Side-chain swaps in an antibody against a bacterial glutaredoxin

The surface this antibody covers is built from the target's first few residues, its last helix and chain end, and two short stretches in between. It offers small hydrophobic side chains, exposed backbone and several charges. The target is a bacterial glutaredoxin family protein, and the binder is an antibody Fv made of VH and VL.

Target sequence: MRMQWKLFVTRGCHLCELAEQVIRQAGLAAGAVETVEIGYDPELARRYGVRIPVLRLEPAGVELDWPFGADDVRRLHG

Starting design: VH: QITLKESGPTLVKPTQTLTLTCTVSGFSLTRWNVHWIRQPPGKALEWLGVIFLNDNKIYNAAFMSRLTITKDNSKNQVVLTMNNMDPVDTATYYCARNGEDGLGFLYWGQGTLVTVSS VL: DIQMTQSPSSLSASVGDRVTITCKASQDVSFFLAWYQQKPGKAPKLLIYDGSTRATGVPDRFSGSGYGTDFTFTISSLQPEDIATYFCQQNDDLPYTFGQGTKLEIK

Here is the predicted structure of the unmutated complex.
Amino acid sequence: MRMQWKLFVTRGCHLCELAEQVIRQAGLAAGAVETVEIGYDPELARRYGVRIPVLRLEPAGVELDWPFGADDVRRLHG
Amino acid sequence: QITLKESGPTLVKPTQTLTLTCTVSGFSLTRWNVHWIRQPPGKALEWLGVIFLNDNKIYNAAFMSRLTITKDNSKNQVVLTMNNMDPVDTATYYCARNGEDGLGFLYWGQGTLVTVSS
Amino acid sequence: DIQMTQSPSSLSASVGDRVTITCKASQDVSFFLAWYQQKPGKAPKLLIYDGSTRATGVPDRFSGSGYGTDFTFTISSLQPEDIATYFCQQNDDLPYTFGQGTKLEIK
């Protein structure tokens, strides 16, 4: 069971670019994070629309709402 | 100063339930995951499971039918319960936490040897 | 489960020698690989994490390298206090799994 990160975003999201920078600072490999666009999915838009960017670790289901730092990401992954 | 310490019985009879408590200090269970790991004498370490800061749990499939991990954040305690103990479960049991800077178990309890015999 | 295979299972070396231990993962674990030292009756001590990063307070003679499936742990100049069992651990995929260990003895 591989742990996988999902970053929930929308098009044109300035904070989402900052979140990607934080993820890189945390040391995660380029392929370790799946970017998920929420704009075309009503369920995702309802869940995450006002919270973006949101970083989620599967399968644990732990979520980080912005703002979050590299320390927060490393803490969840361990 | 970050510490973890395992406590509980050192001798358990076959079929009995083992309960071990990991008491932590210097960090919050609401911010850090805690893992249970065991080591049979002379053998490799075996990862048993993790309890996440959000109280979700993931168990090693080999043990999940008889393994429960719970915690009490206010008491700084993580509890391992393992049912139906067998002599092959004789091992030193550890709780552990990852380091601040990366992935790896930087902090370990001293471990407790649990012997399962008649 | 990802199998971690170490080589050699044991070795004997002299003080000052360079010691190399290898660890092979049965599938790609990226850089999610740690090395531990364990002395009898003690908990493991983390030496290297993320494949090559030395944990705080660990002497410079300890190093790690590798990515993917093949990893190497090196003691550049063996010291008397380095007698221990050394083992690798992947933390890429659950369950986390450990190598069987390499017992290091000093002549």

Nothing here has been made or tested, so all structures and binding effects are computed predictions. Binder residues carry a VH or VL label and are numbered sequentially along each chain, without an antibody numbering scheme.

Consider VL L94D, in CDR-L3. Does it raise, lower, or preserve binding to the target? It is predicted to lower it. The leucine rests against target M3 while its backbone hydrogen-bonds to that of target M1. With aspartate, the complex cannot be placed reliably. A charged group is probably a poor partner for the greasy methionine side chain, and the starting design stays.

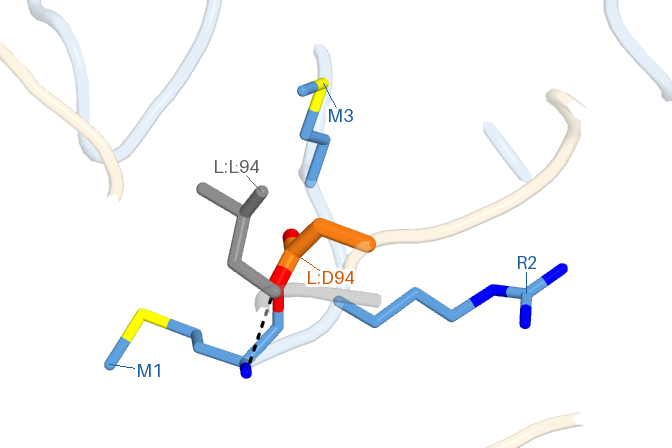
VL L94D beside target M1, R2 and M3, with the old side chain gray, the new one orange and target residues blue. Dashes in these pictures mark polar contacts in a single prediction; the description keeps to bonds found in a majority of the models.

Does VH E100Q, in CDR-H3, leave binding intact? Yes, predicted binding is essentially untouched. The glutamate only grazes target R74, whereas the neutral glutamine hydrogen-bonds to target D71. Elsewhere, VH H35 settles against target G78 and VL D50 forms a salt bridge with target R74. The added contacts bring no clear advantage, and the swap is not kept.

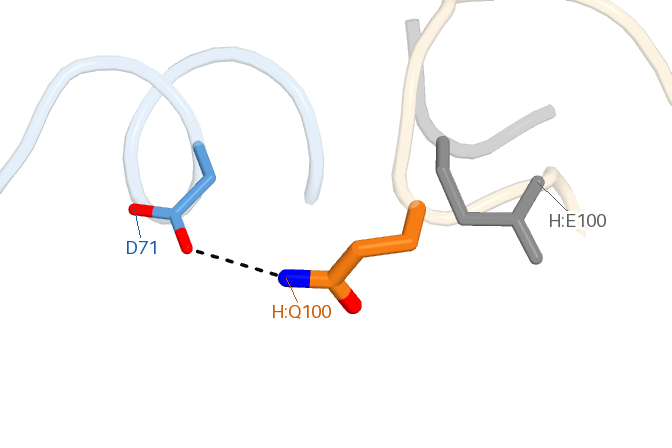
VH E100Q with target D71.

Which direction does affinity move with VH N98V and VL N91F together? Upward, in the prediction. In CDR-H3, valine lies against target G78 as the asparagine did. In CDR-L3, a faint touch on target H77 becomes a hydrogen bond from the phenylalanine's backbone, while VH N33 loses its bond to the backbone of target G78. Nonpolar side chains may be easier to bury here than amides, but neither swap can be credited alone. Both enter the best design so far.

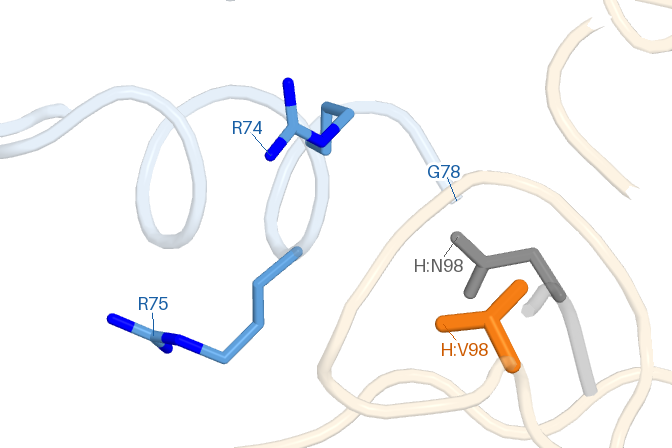
VH N98V with target R74, R75 and G78.

Is VH F52L, in CDR-H2, likely to be harmful to binding? Yes, it is predicted to be very harmful. The phenylalanine covers a hydrophobic patch formed by target M3, A60 and V62, and the leucine variant finds no dependable binding arrangement. Leucine is hydrophobic too, which suggests that the ring's size and flat shape matter. The swap is dropped.

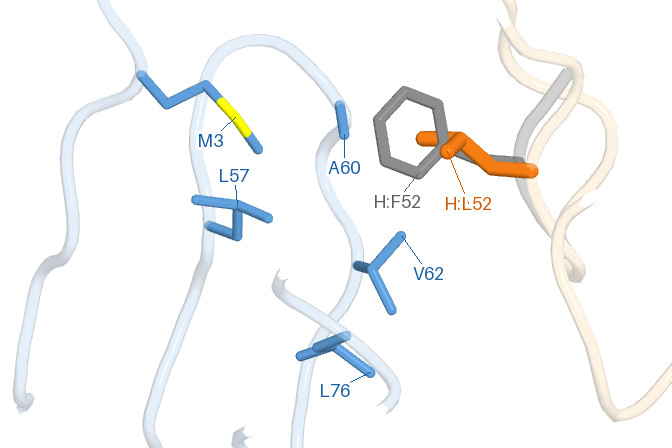
VH F52L with target M3, L57, A60, V62 and L76.

Take VH R31T, in CDR-H1. Does it raise, lower, or preserve binding? It preserves predicted binding. The arginine sits near the like charge of target R75 and hydrogen-bonds to that residue through its backbone. Threonine removes the charge and keeps the bond, so the side chain seems to matter little. The best design so far is unchanged.

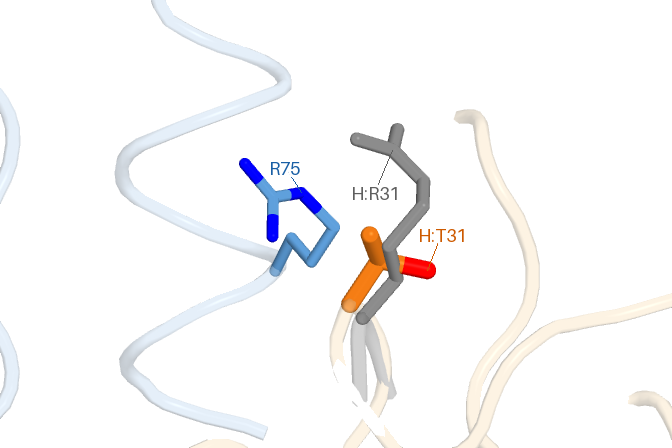
VH R31T with target R75.

Does pairing VH G102M with VL D50I leave binding intact? No, it severely impairs modelled binding. The original residues, in CDR-H3 and CDR-L2 respectively, only brush target R74, and the variant has no trustworthy placement. Removing an acid near an arginine could be costly, as could crowding from the methionine, but the pair cannot separate these explanations. Neither swap is kept.

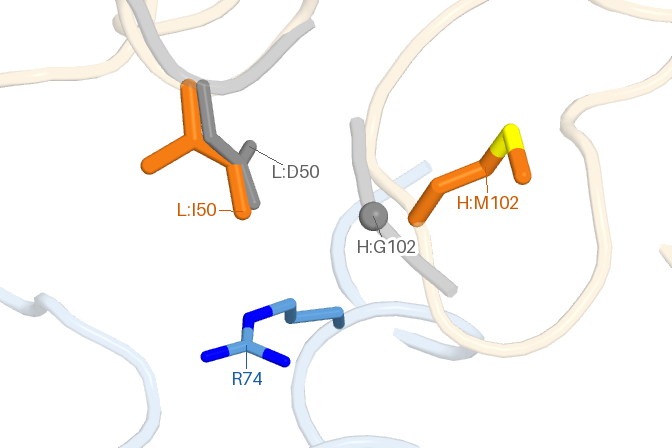
VL D50I and VH G102M with target R74.

Which way does affinity move with VH F52Y? Predicted affinity moves sharply upward. Tyrosine stays against target A60 and V62 but gives up the phenylalanine's contact with target M3. That methionine now meets VL Y96, and its backbone hydrogen-bonds to VL D93, while VH N56 stops packing against target A60. The hydroxyl has no evident bonding partner on the target, so the benefit may come from a subtly different seating of the interface. This variant becomes the best design so far.

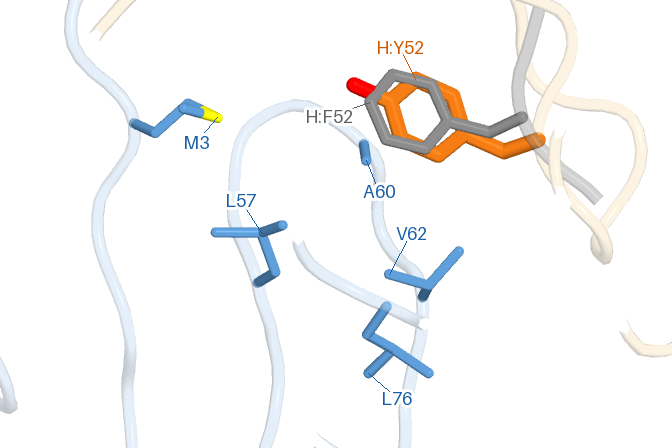
VH F52Y with target M3, L57, A60, V62 and L76.

Is the neighbouring swap VH L53H likely to harm binding? Yes, harm is expected. Leucine presses against target V62, whereas histidine only skims target V62 and L76. VH N54 loses its hold on target V62 and the A60 backbone, and VH N33 loses its bond to the backbone of target L76, although VL F32 gains contact with target L28. A polar ring apparently fits this hydrophobic spot less well and loosens nearby contacts. Leucine stays.

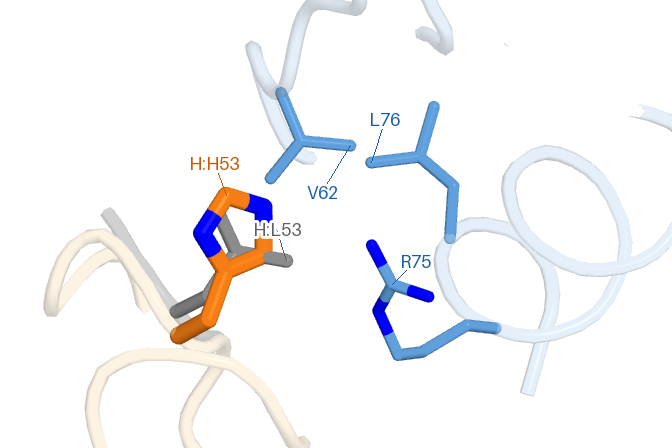
VH L53H with target V62, R75 and L76.

Consider VH Y52M together with VL F31Q. Do they raise, lower, or preserve binding? They lower computed binding greatly. Methionine still reaches target A60 and V62, and in CDR-L1 glutamine replaces ring packing against target G27 with a hydrogen bond to its backbone. However, bonds to the target backbone disappear, from VH N33 to L76 and from VH N54 to A60 and G61. A flexible methionine may brace its neighbours less well than a rigid ring, though either swap could contribute. Both are set aside.

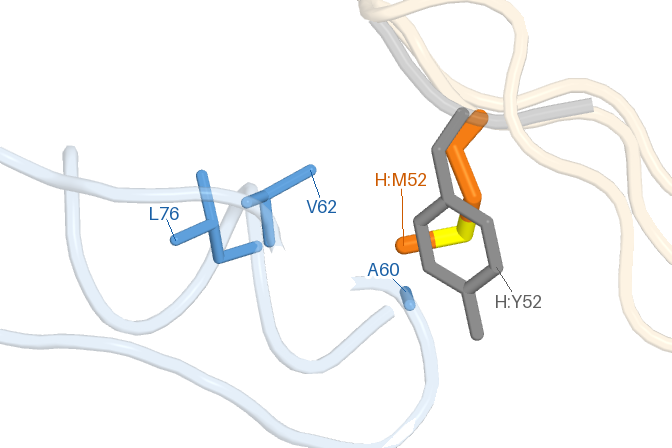
VH Y52M with target A60, V62 and L76.

Does VH G102I leave binding intact? Yes, and it is predicted to improve it. Like glycine, isoleucine hardly reaches target R74. The change appears next door, where VH D101 gains a salt bridge with target R74 and rests against target D71, although VH E100 also comes near that acid's like charge. The branched residue may steady CDR-H3 in a shape that presents its aspartate to the target. The swap joins the best design so far.

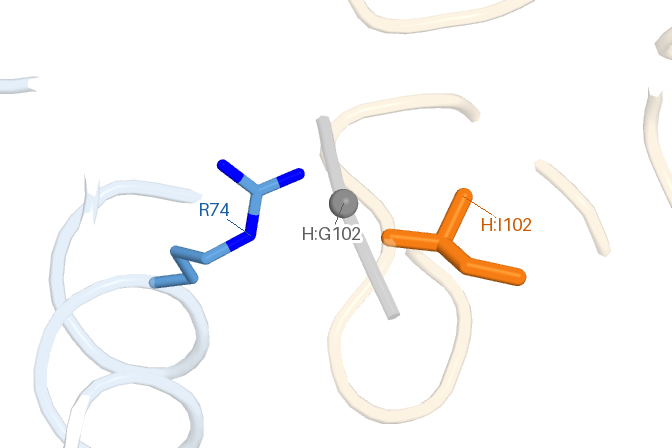
VH G102I with target R74.

Where does affinity go with VH Y52F, which restores the original ring? Downward, by prediction. Phenylalanine covers target A60 and V62 just as tyrosine does, while VL F32 loses contact with target H77. The local contacts do not explain the difference, but the hydroxyl is now favored in two backgrounds. Tyrosine remains.

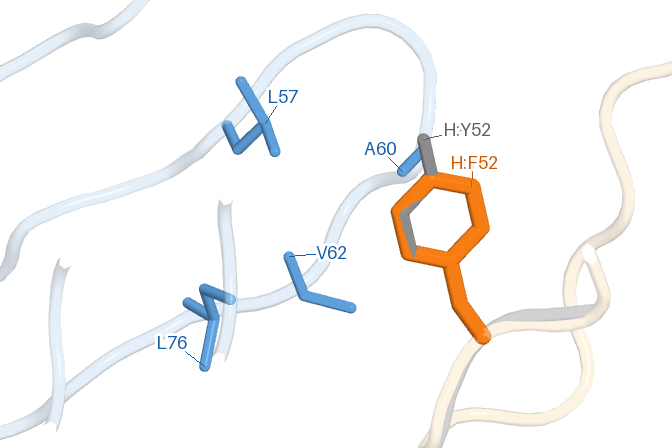
VH Y52F with target L57, A60, V62 and L76.

Are VH I102R and VL D50S together likely to be harmful? Yes, the predicted loss of binding is large. In the best design so far, VL D50 forms a salt bridge with target R74, which VH I102 only grazes. The variant yields no credible bound structure. It removes a negative partner of that arginine and adds a positive charge nearby, and either could plausibly hurt. Neither is carried forward.

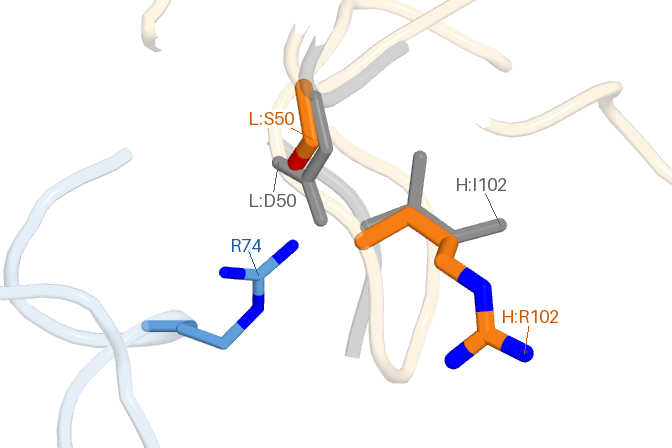
VH I102R and VL D50S, laid onto the earlier design's pose, with target R74.

Now take VH T30S, in CDR-H1. Does it raise, lower, or preserve binding? It is expected to preserve it. Neither threonine nor serine makes lasting contact with the target, so the lost methyl group probably has little to do at the interface. Threonine is retained.

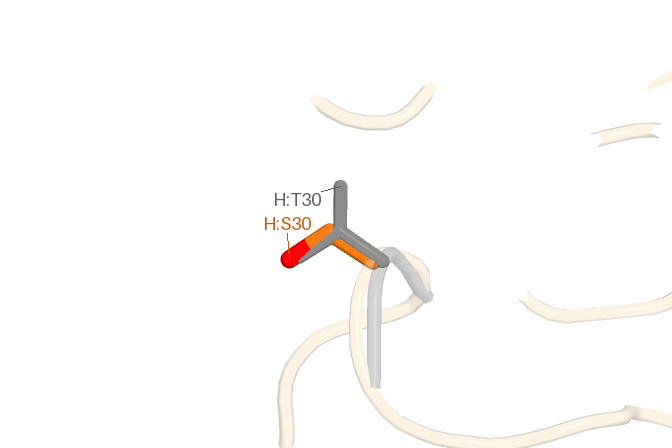
VH T30S, with no target residue close enough to be drawn.

Does VL S30N, in CDR-L1, leave binding intact? Yes, modelled binding is about the same. Serine has no consistent contact with the target, and the longer asparagine finds none either. One small polar residue seems as suitable as the other, and serine stays.

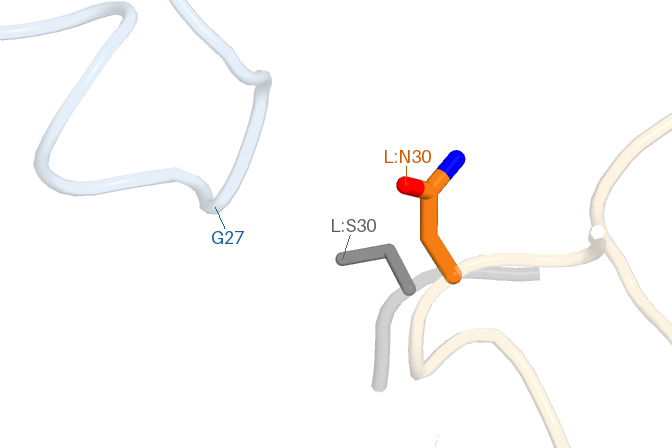
VL S30N with target G27.

Which direction does affinity move with VL F31A? Nowhere much; predicted affinity stays put. Alanine gives up the ring's contact with target G27, and VL F32 comes away from target H77, while VL D92 and D93 gain salt bridges with target R2. These may compensate, or the ring may simply contribute little. This points toward VH Y52M as the costlier half of the earlier pair, though glutamine need not behave like alanine. The swap is not adopted.

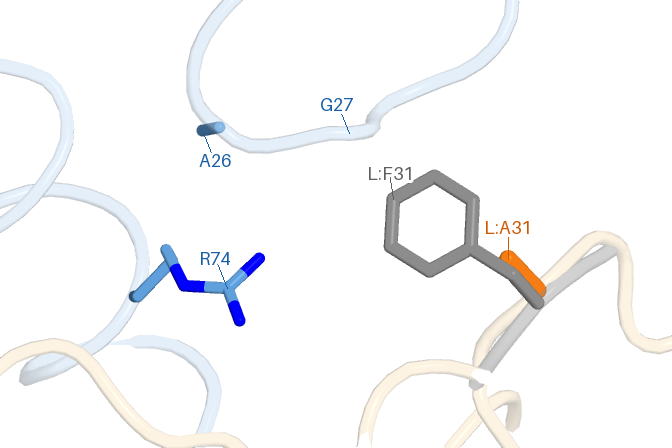
VL F31A with target A26, G27 and R74.

The best design overall carries VH F52Y, VH N98V, VH G102I and VL N91F. It is predicted to bind far better than the start, and its interface is modelled with confidence.

Final design: VH: QITLKESGPTLVKPTQTLTLTCTVSGFSLTRWNVHWIRQPPGKALEWLGVIYLNDNKIYNAAFMSRLTITKDNSKNQVVLTMNNMDPVDTATYYCARVGEDILGFLYWGQGTLVTVSS VL: DIQMTQSPSSLSASVGDRVTITCKASQDVSFFLAWYQQKPGKAPKLLIYDGSTRATGVPDRFSGSGYGTDFTFTISSLQPEDIATYFCQQFDDLPYTFGQGTKLEIK

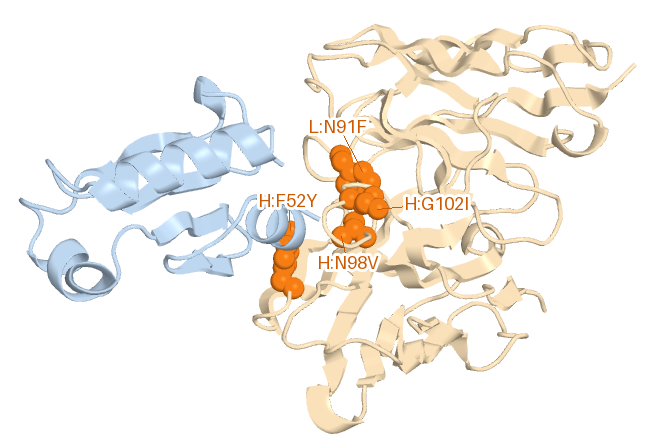
The whole final complex, with the target pale blue, the binder pale orange and side chains that differ from the start as orange spheres.

Against this target, the predictions favor an aromatic ring at VH 52, preferably tyrosine, over target A60 and V62. They favor leucine at VH 53 against target V62 and L76, and at VL 94 against target M3. Near target H77 and G78, they prefer the nonpolar pair VH V98 and VL F91 to two asparagines. Hydrogen bonds from VH N33 and N54 to the target backbone accompany this packing. Around target R74, the favored arrangement has acids at VH 101 and VL 50, with isoleucine at VH 102 perhaps shaping the loop.

VH 30, 31 and 100 and VL 30 and 31 tolerate the single swaps tried, without predicted gain even where new contacts appear. The predictions argue against losing the ring at VH 52, putting histidine at VH 53 or aspartate at VL 94, and removing the acid at VL 50 while placing a long side chain at VH 102.